Scientist: The target is a bacterial anti-sigma factor antagonist: MKKEPAPSNTRPRENRSNVVPLKGEIDLHVSPTVTAALNDVIDKKPERLVVDLSDVSYIDSAGLATLIQAMQKVEGYGGKFMLAGLQETVRSIFEISRLDQVFQIFPDADAALAG

The starting nanobody, numbered sequentially, is: QLQLVESGGGLVQAGGSLRLSCTASGRTFLMGWFRQGPGKEREFVASISESGGTTYYADSVKGRFTISRDNAKNTLYLQMNSLKSEDTAVYYCAKPNVVVNDDVNLDEGSVKVWGKGTRVTVSS

A model of the two together, with the target as the first chain:
């Protein structure tokens, strides 16, 4: 299947295959779903994988473990695993757990792709 | 806490039409409708992406029902045409826990929030 070239006046590919937007709440119930979706992208071994959390309002320890496992896989093949768009409440969870020191976190997916 | 409130159910003759509404107390992403007929398990009816650009329908309602949404009003709609007696059910508005890559697949086990339901009765 052949893609048309992107118009020159649009922003770089914020919705490309290496950006995975998540929306809603990430907990133990949905962790298998999130894991499967991340693994589908990881299997293609992108140089950069961005998980866009801008519409995620909640994450628990199972959700955090899912993200850690994805990061370990990406870094294992030499890729970069990045998070983007953490809402204030979610950012606090990362900071309390010191996971802000573990993940590369960006204000939005565009910034993550540029870096 | 997000709440979903359905309305628009009622009694309608076979062949008739009815429009259901579901108002959410806040922003939603993937949304859908399920229904539970007398003595039956709850079954999927239709789903719609956040943008409204992608929809998915159960085979039993395809061509007769149309799902739509108005995000400015936080409202989901189900237009039901050519109603049959087998469409008699309590209809539920539903929202999943998480949406990945704007997928429109919605199964009962992934639903986080259910509405209270609105009853549709199709008489012959």
């Amino acid at each position: 299947m052949k893609k048309e070239p992107a118009p020159s006046n649009t922003r770089p590919r914020e919705n490309r295959s290496n950006v995975v937007p998540l929306k809603g709440e990430i907990d133990l119930h949905v962790s298998p779903t999130v894991t499967a979706a991340l693994n589908d992208v990881i299997d293609k071994k992108p140089e950069r994988l961005v998980v866009d959390l801008s519409d995620v309002s909640y994450i628990d320890s199972a959700g955090l473990a899912t993200l850690i496992q994805a990061m370990q896989k990406v870094e294992g093949y030499g890729g970069k695993f990045m998070l983007a768009g953490l809402q204030e409440t979610v950012r606090s969870i990362f900071e309390i757990s010191r996971l802000d020191q573990v993940f590369q976190i960006f204000p939005d997916a565009d910034a993550a792709l540029a870096g | 806490q997000l709440q979903l409130v359905e309305s628009g159910g009622g009694l309608v003759q076979a062949g008739g039409s009815l429009r259901l509404s579901c108002t959410a107390s806040g922003r939603t992403f993937l949304m859908g409708w399920f229904r539970q007929g007398p003595g039956k398990e709850r079954e999927f009816v239709a789903s719609i992406s956040e943008s409204g650009g992608t929809t998915y329908y159960a085979d039993s309602v395809k061509g007769r029902f149309t799902i739509s949404r108005d995000n400015a009003k936080n409202t989901l709609y189900l237009q039901m045409n050519s109603l049959k007696s087998e469409d008699t059910a309590v209809y539920y508005c539903a929202k999943p826990n998480v949406v990945v890559n704007d997928d429109v697949n919605l199964d009962e086990g992934s639903v986080k929030v259910w509405g209270k339901g609105t009853r549709v009765t199709v008489s012959s």

Colleague: All structures and binding effects here are predictions, not measurements, and may be mistaken.

Scientist: What does Gly109→Ser do in the binder's CDR3 loop?

Colleague: Predicted binding is about the same, so the starting design remains the running best. Both residues hydrogen-bond to target His29 through their backbone, which may be why adding a small side chain matters so little.

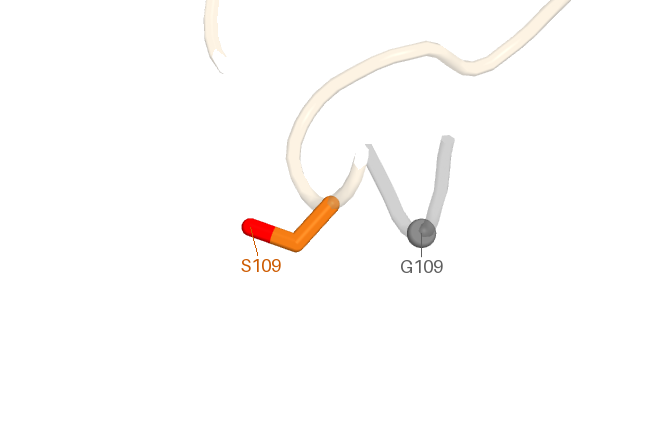
Gly109→Ser, with no target residue near enough to draw; close-ups show the old side chain in gray, the new one in orange and target residues in blue. Throughout, dashed lines are the polar contacts of just the one model drawn; the discussion ignores those that don't recur across predictions.

Scientist: And Phe29→Gln, in CDR1?

Colleague: That design is predicted to bind far worse. The binder's Phe29 rests against target Lys23 and Asp55, whereas the glutamine design has no reliable placement on the target. A flexible, polar side chain probably cannot replace the ring's broad packing surface.

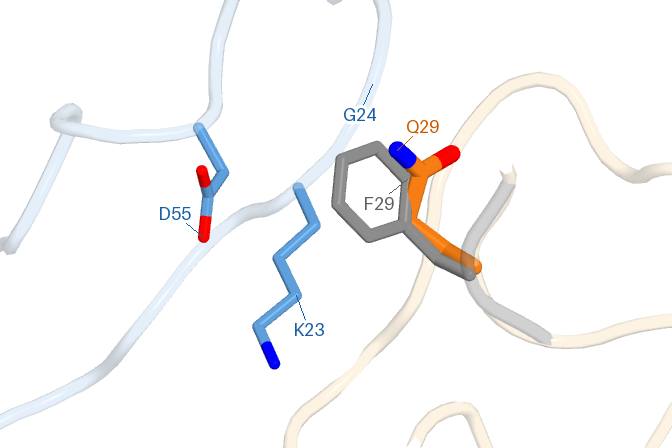
Phe29→Gln laid onto the earlier pose, with target Lys23, Gly24 and Asp55.

Scientist: What about Ser110→Leu, in CDR3?

Colleague: The modelled interaction gets stronger, and this becomes the running best. Serine only grazes target His29, while leucine lies against Val30 and Thr33 on the target's helix. The larger, nonpolar side chain likely buries surface that serine leaves uncovered.

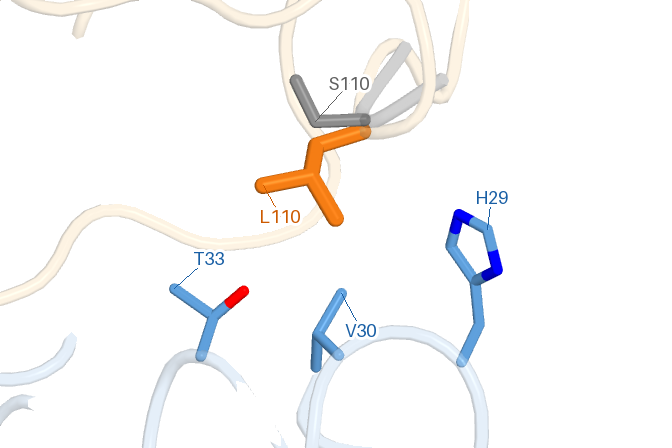
Ser110→Leu beside target His29, Val30 and Thr33.

Scientist: Keeping Leu110, what happens with Phe29→Asn and Val98→Ile together?

Colleague: They are predicted to weaken binding greatly. Beforehand, binder Phe29 meets target Lys23 and Asp55, and binder Val98 meets target Val30 and Val34. Afterwards, no pose is dependable. Losing the ring is a plausible cause, given the glutamine result, but isoleucine's share cannot be separated out.

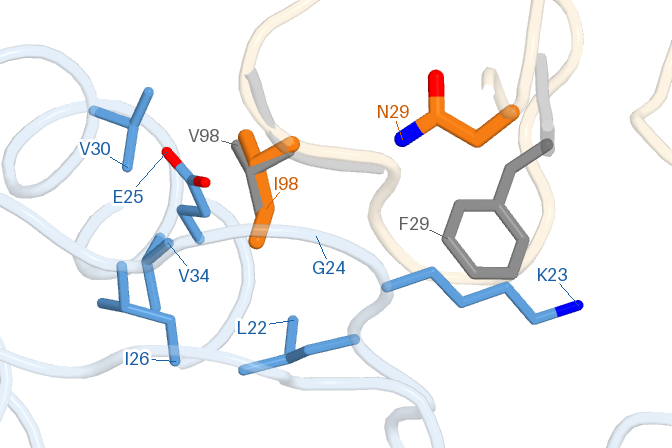
Phe29→Asn and Val98→Ile, with target residues including Lys23, Val30 and Val34.

Scientist: Suppose Phe29→Tyr is paired with Glu50→Asp in CDR2.

Colleague: Predicted binding is much worse, and neither mutation is kept. In the running best, binder Phe29 and Glu50 both engage target Lys23, one by packing and one by a salt bridge, although Glu50 also lies near the like-charged target Asp55. The new design's position is uncertain. Aspartate may be too short for the bridge, tyrosine's hydroxyl may fit poorly, or both.

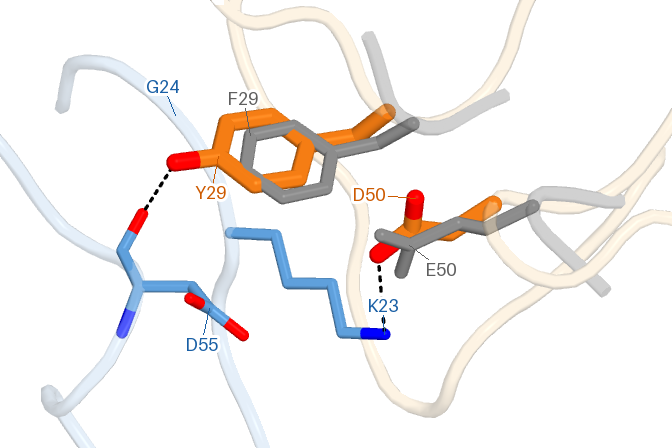
Phe29→Tyr and Glu50→Asp near target Lys23, Gly24 and Asp55.

Scientist: How does Val100→Ile fare, in CDR3?

Colleague: It is predicted to bind better, so Ile100 joins Leu110 in the running best. Valine touches Leu22 on a target strand and Val34 and Ala37 on the helix. Isoleucine keeps these and reaches target Thr33 too. Its extra carbon seems to fill the hydrophobic space between strand and helix more fully, even though binder Val98 loses contact with target Val34.

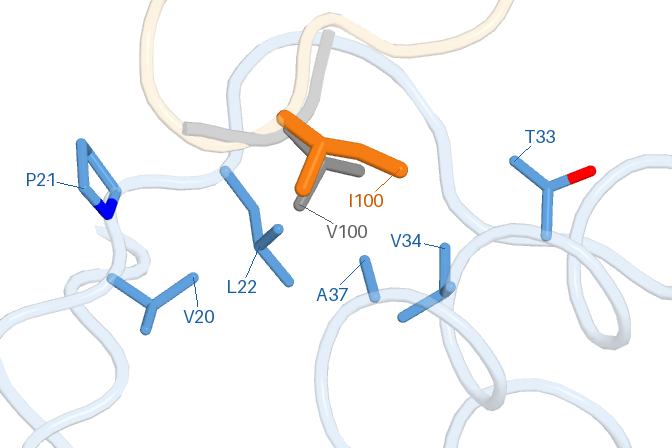
Val100→Ile among target Leu22, Thr33, Val34 and Ala37.

Scientist: And Lys112→Tyr, toward the end of that loop?

Colleague: The modelled interaction gets weaker, so lysine stays. It forms a salt bridge with target Glu25, while tyrosine makes no consistent contact with the target. Positive charge appears to be what this position contributes.

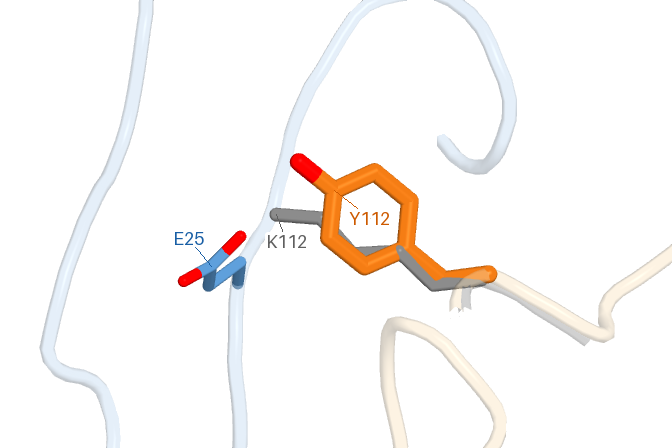
Lys112→Tyr with target Glu25.

Scientist: What comes of Val98→Glu?

Colleague: It is predicted to weaken binding sharply. Valine sits against target Val30; glutamate meets Thr33 instead, and the binder shifts. Target Asp55 loses its salt bridge with binder Arg27 and its packing with binder Phe29, and the backbone hydrogen bond between binder Asn97 and target Glu25 disappears. A charge at this nonpolar spot probably unsettles the wider interface.

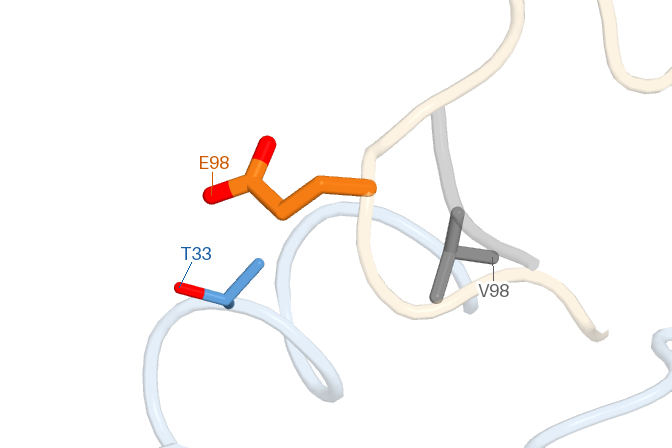
Val98→Glu with target Thr33, the old binder laid onto the new pose.

Scientist: What about Asn101→Asp?

Colleague: This design is predicted to bind worse and is set aside. Both residues make the same backbone hydrogen bond with target Pro21, so the contacts do not explain the difference.

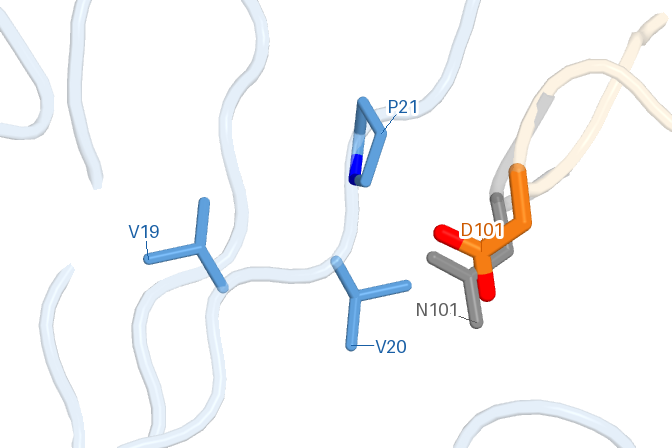
Asn101→Asp alongside target Val19, Val20 and Pro21.

Scientist: How about Asn97→Ala combined with Gly109→Ser?

Colleague: Together they are predicted to strengthen binding, and both enter the running best. Alanine keeps the backbone hydrogen bond with target Glu25. It gives up asparagine's side-chain hydrogen bonds to the target's Glu25 backbone and Asp27, along with packing against Val30. Binder Ser109 retains the backbone bond to target His29.

Gly109→Ser alone was neutral in the starting design, which points toward alanine, though neither is isolated in this background. The contacts offer no clear reason for the gain.

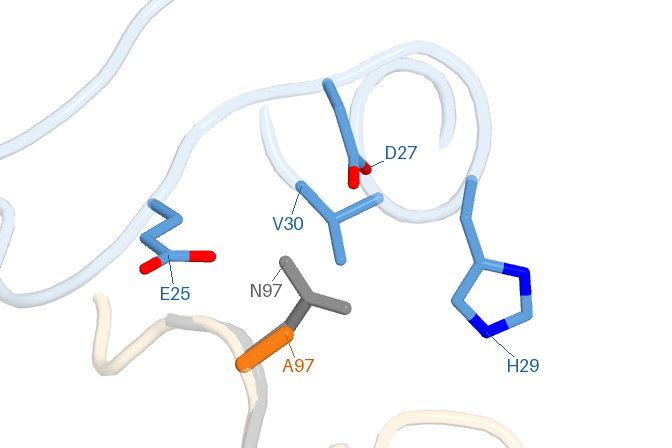
Asn97→Ala with target Glu25, Asp27, His29 and Val30.

Scientist: From there, what does Ile100→Pro do?

Colleague: The modelled interaction gets far weaker. Isoleucine nestles among target Leu22, Thr33, Val34 and Ala37, but the proline design cannot be placed with confidence. Proline has less reach, restricts the backbone and lacks an amide hydrogen, so it may spoil both that packing and the neighbouring backbone pairing with the target strand.

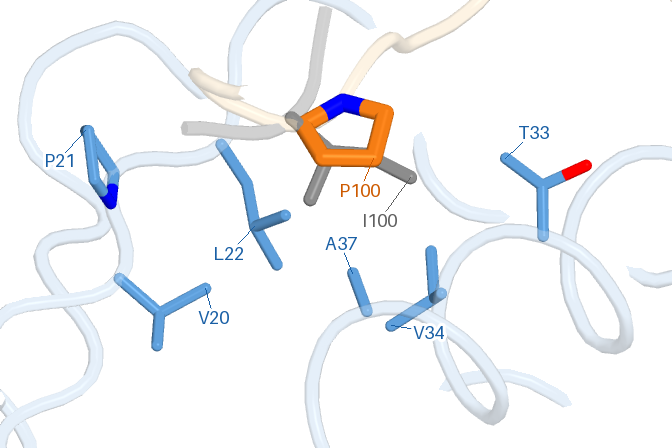
Ile100→Pro amid target residues including Leu22, Thr33, Val34 and Ala37.

Scientist: And Asp102→Trp?

Colleague: Binding is predicted to be much worse, so aspartate remains. It forms a salt bridge with target Lys23, and with tryptophan no convincing pose emerges. The lost charge, the added bulk or both could be responsible.

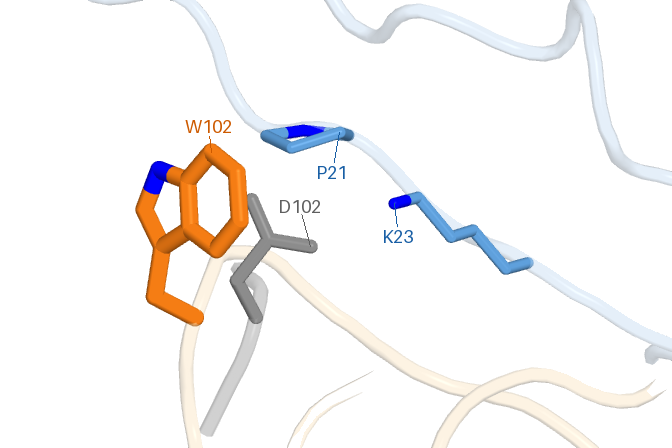
Asp102→Trp laid onto the earlier pose, with target Pro21 and Lys23.

Scientist: What does Phe29→Tyr do by itself?

Colleague: It is predicted to weaken binding. Tyrosine still lies against target Lys23 but loses phenylalanine's contact with Asp55, perhaps because the hydroxyl is awkward to accommodate. The setback is milder than with glutamine earlier, suggesting that a ring helps and an unsubstituted one fits better.

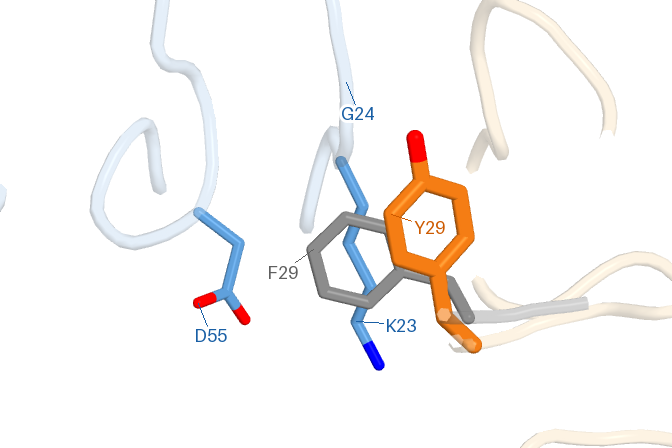
Phe29→Tyr beside target Lys23, Gly24 and Asp55.

Scientist: How does Asn101→Trp turn out?

Colleague: That design is predicted to bind far worse. Asparagine here touches target Val20 and pairs with the backbone of Pro21. Tryptophan preserves both interactions and adds packing against target Arg11, Pro12, Ser17, Val19 and Pro21, but the binder moves. Making room for the ring may compromise the overall fit. As aspartate also fared worse, this position seems to suit a modest, uncharged side chain.

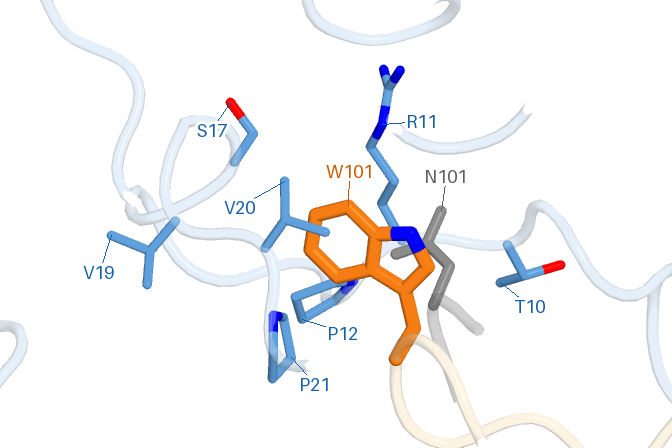
Asn101→Trp with target Arg11, Pro12, Ser17, Val19, Val20 and Pro21, the old binder laid onto the new pose.

Scientist: What about Val98→Trp with Ser109→Tyr?

Colleague: The modelled interaction gets much weaker. In the running best, binder Val98 contacts target Val30 and the Ser109 backbone bonds to target His29; with both aromatics, the binder has no trustworthy placement. Either could crowd the helix, and this design cannot tell them apart.

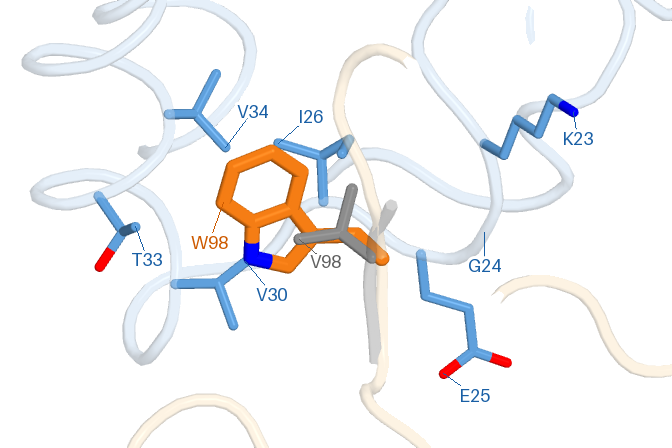
Val98→Trp with target residues including Glu25, Val30, Thr33 and Val34.

Scientist: And Val98→Gln with Val99→Asp?

Colleague: The pair is predicted to weaken binding severely, so both valines stay. Binder Val98 supplies packing against target Val30, and Val99 pairs its backbone with that of target Lys23. The mutated design has no well-defined pose. Polar and charged side chains may disrupt this closely fitted stretch, though neither mutation can be blamed individually.

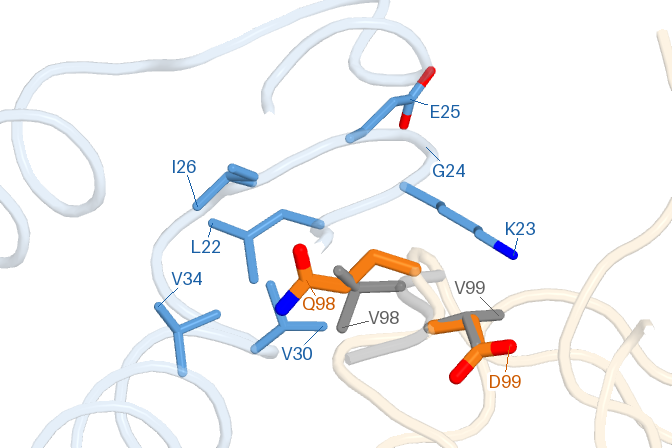
Val98→Gln and Val99→Asp, with target residues including Lys23, Val30 and Val34.

Scientist: Which design is best overall?

Colleague: The one carrying Asn97→Ala, Val100→Ile, Gly109→Ser and Ser110→Leu. It is predicted to bind far better than the starting design, and its interface is modelled with confidence.

Its sequence is: QLQLVESGGGLVQAGGSLRLSCTASGRTFLMGWFRQGPGKEREFVASISESGGTTYYADSVKGRFTISRDNAKNTLYLQMNSLKSEDTAVYYCAKPAVVINDDVNLDESLVKVWGKGTRVTVSS

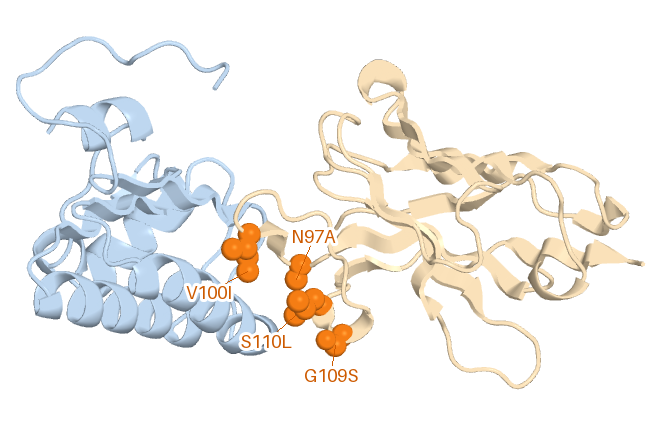
The final complex, with the target in pale blue, the binder in pale orange and side chains that differ from the start as orange spheres.

Scientist: So what does this target want from a binder?

Colleague: The predictions favor a CDR3 that runs along the target's strand and adjoining loop, with binder positions 97, 99 and 101 pairing backbone to backbone with target Glu25, Lys23 and Pro21. Alanine suffices at 97, and asparagine is preferred at 101. Against the target's helix, they favor aliphatic side chains: binder Val98 on Val30, Leu110 on Val30 and Thr33, and Ile100 between the helix and target Leu22. Glycine or serine serves at binder position 109, whose backbone bonds to target His29.

Around that core, they favor keeping the binder's Phe29 ring and its complementary charges: Glu50 and Asp102 for target Lys23, Lys112 for target Glu25, and Arg27 for target Asp55. The evidence is most direct for Asp102 and Lys112, since Glu50 changes only in a pair and Arg27 never changes.

They argue against proline at binder position 100, negative charge at 98 or 101, more polar replacements for Phe29, and trading salt bridges for aromatic rings. They also disfavor tryptophan at 101, where touching more of the target comes with a shifted pose and much weaker predicted binding.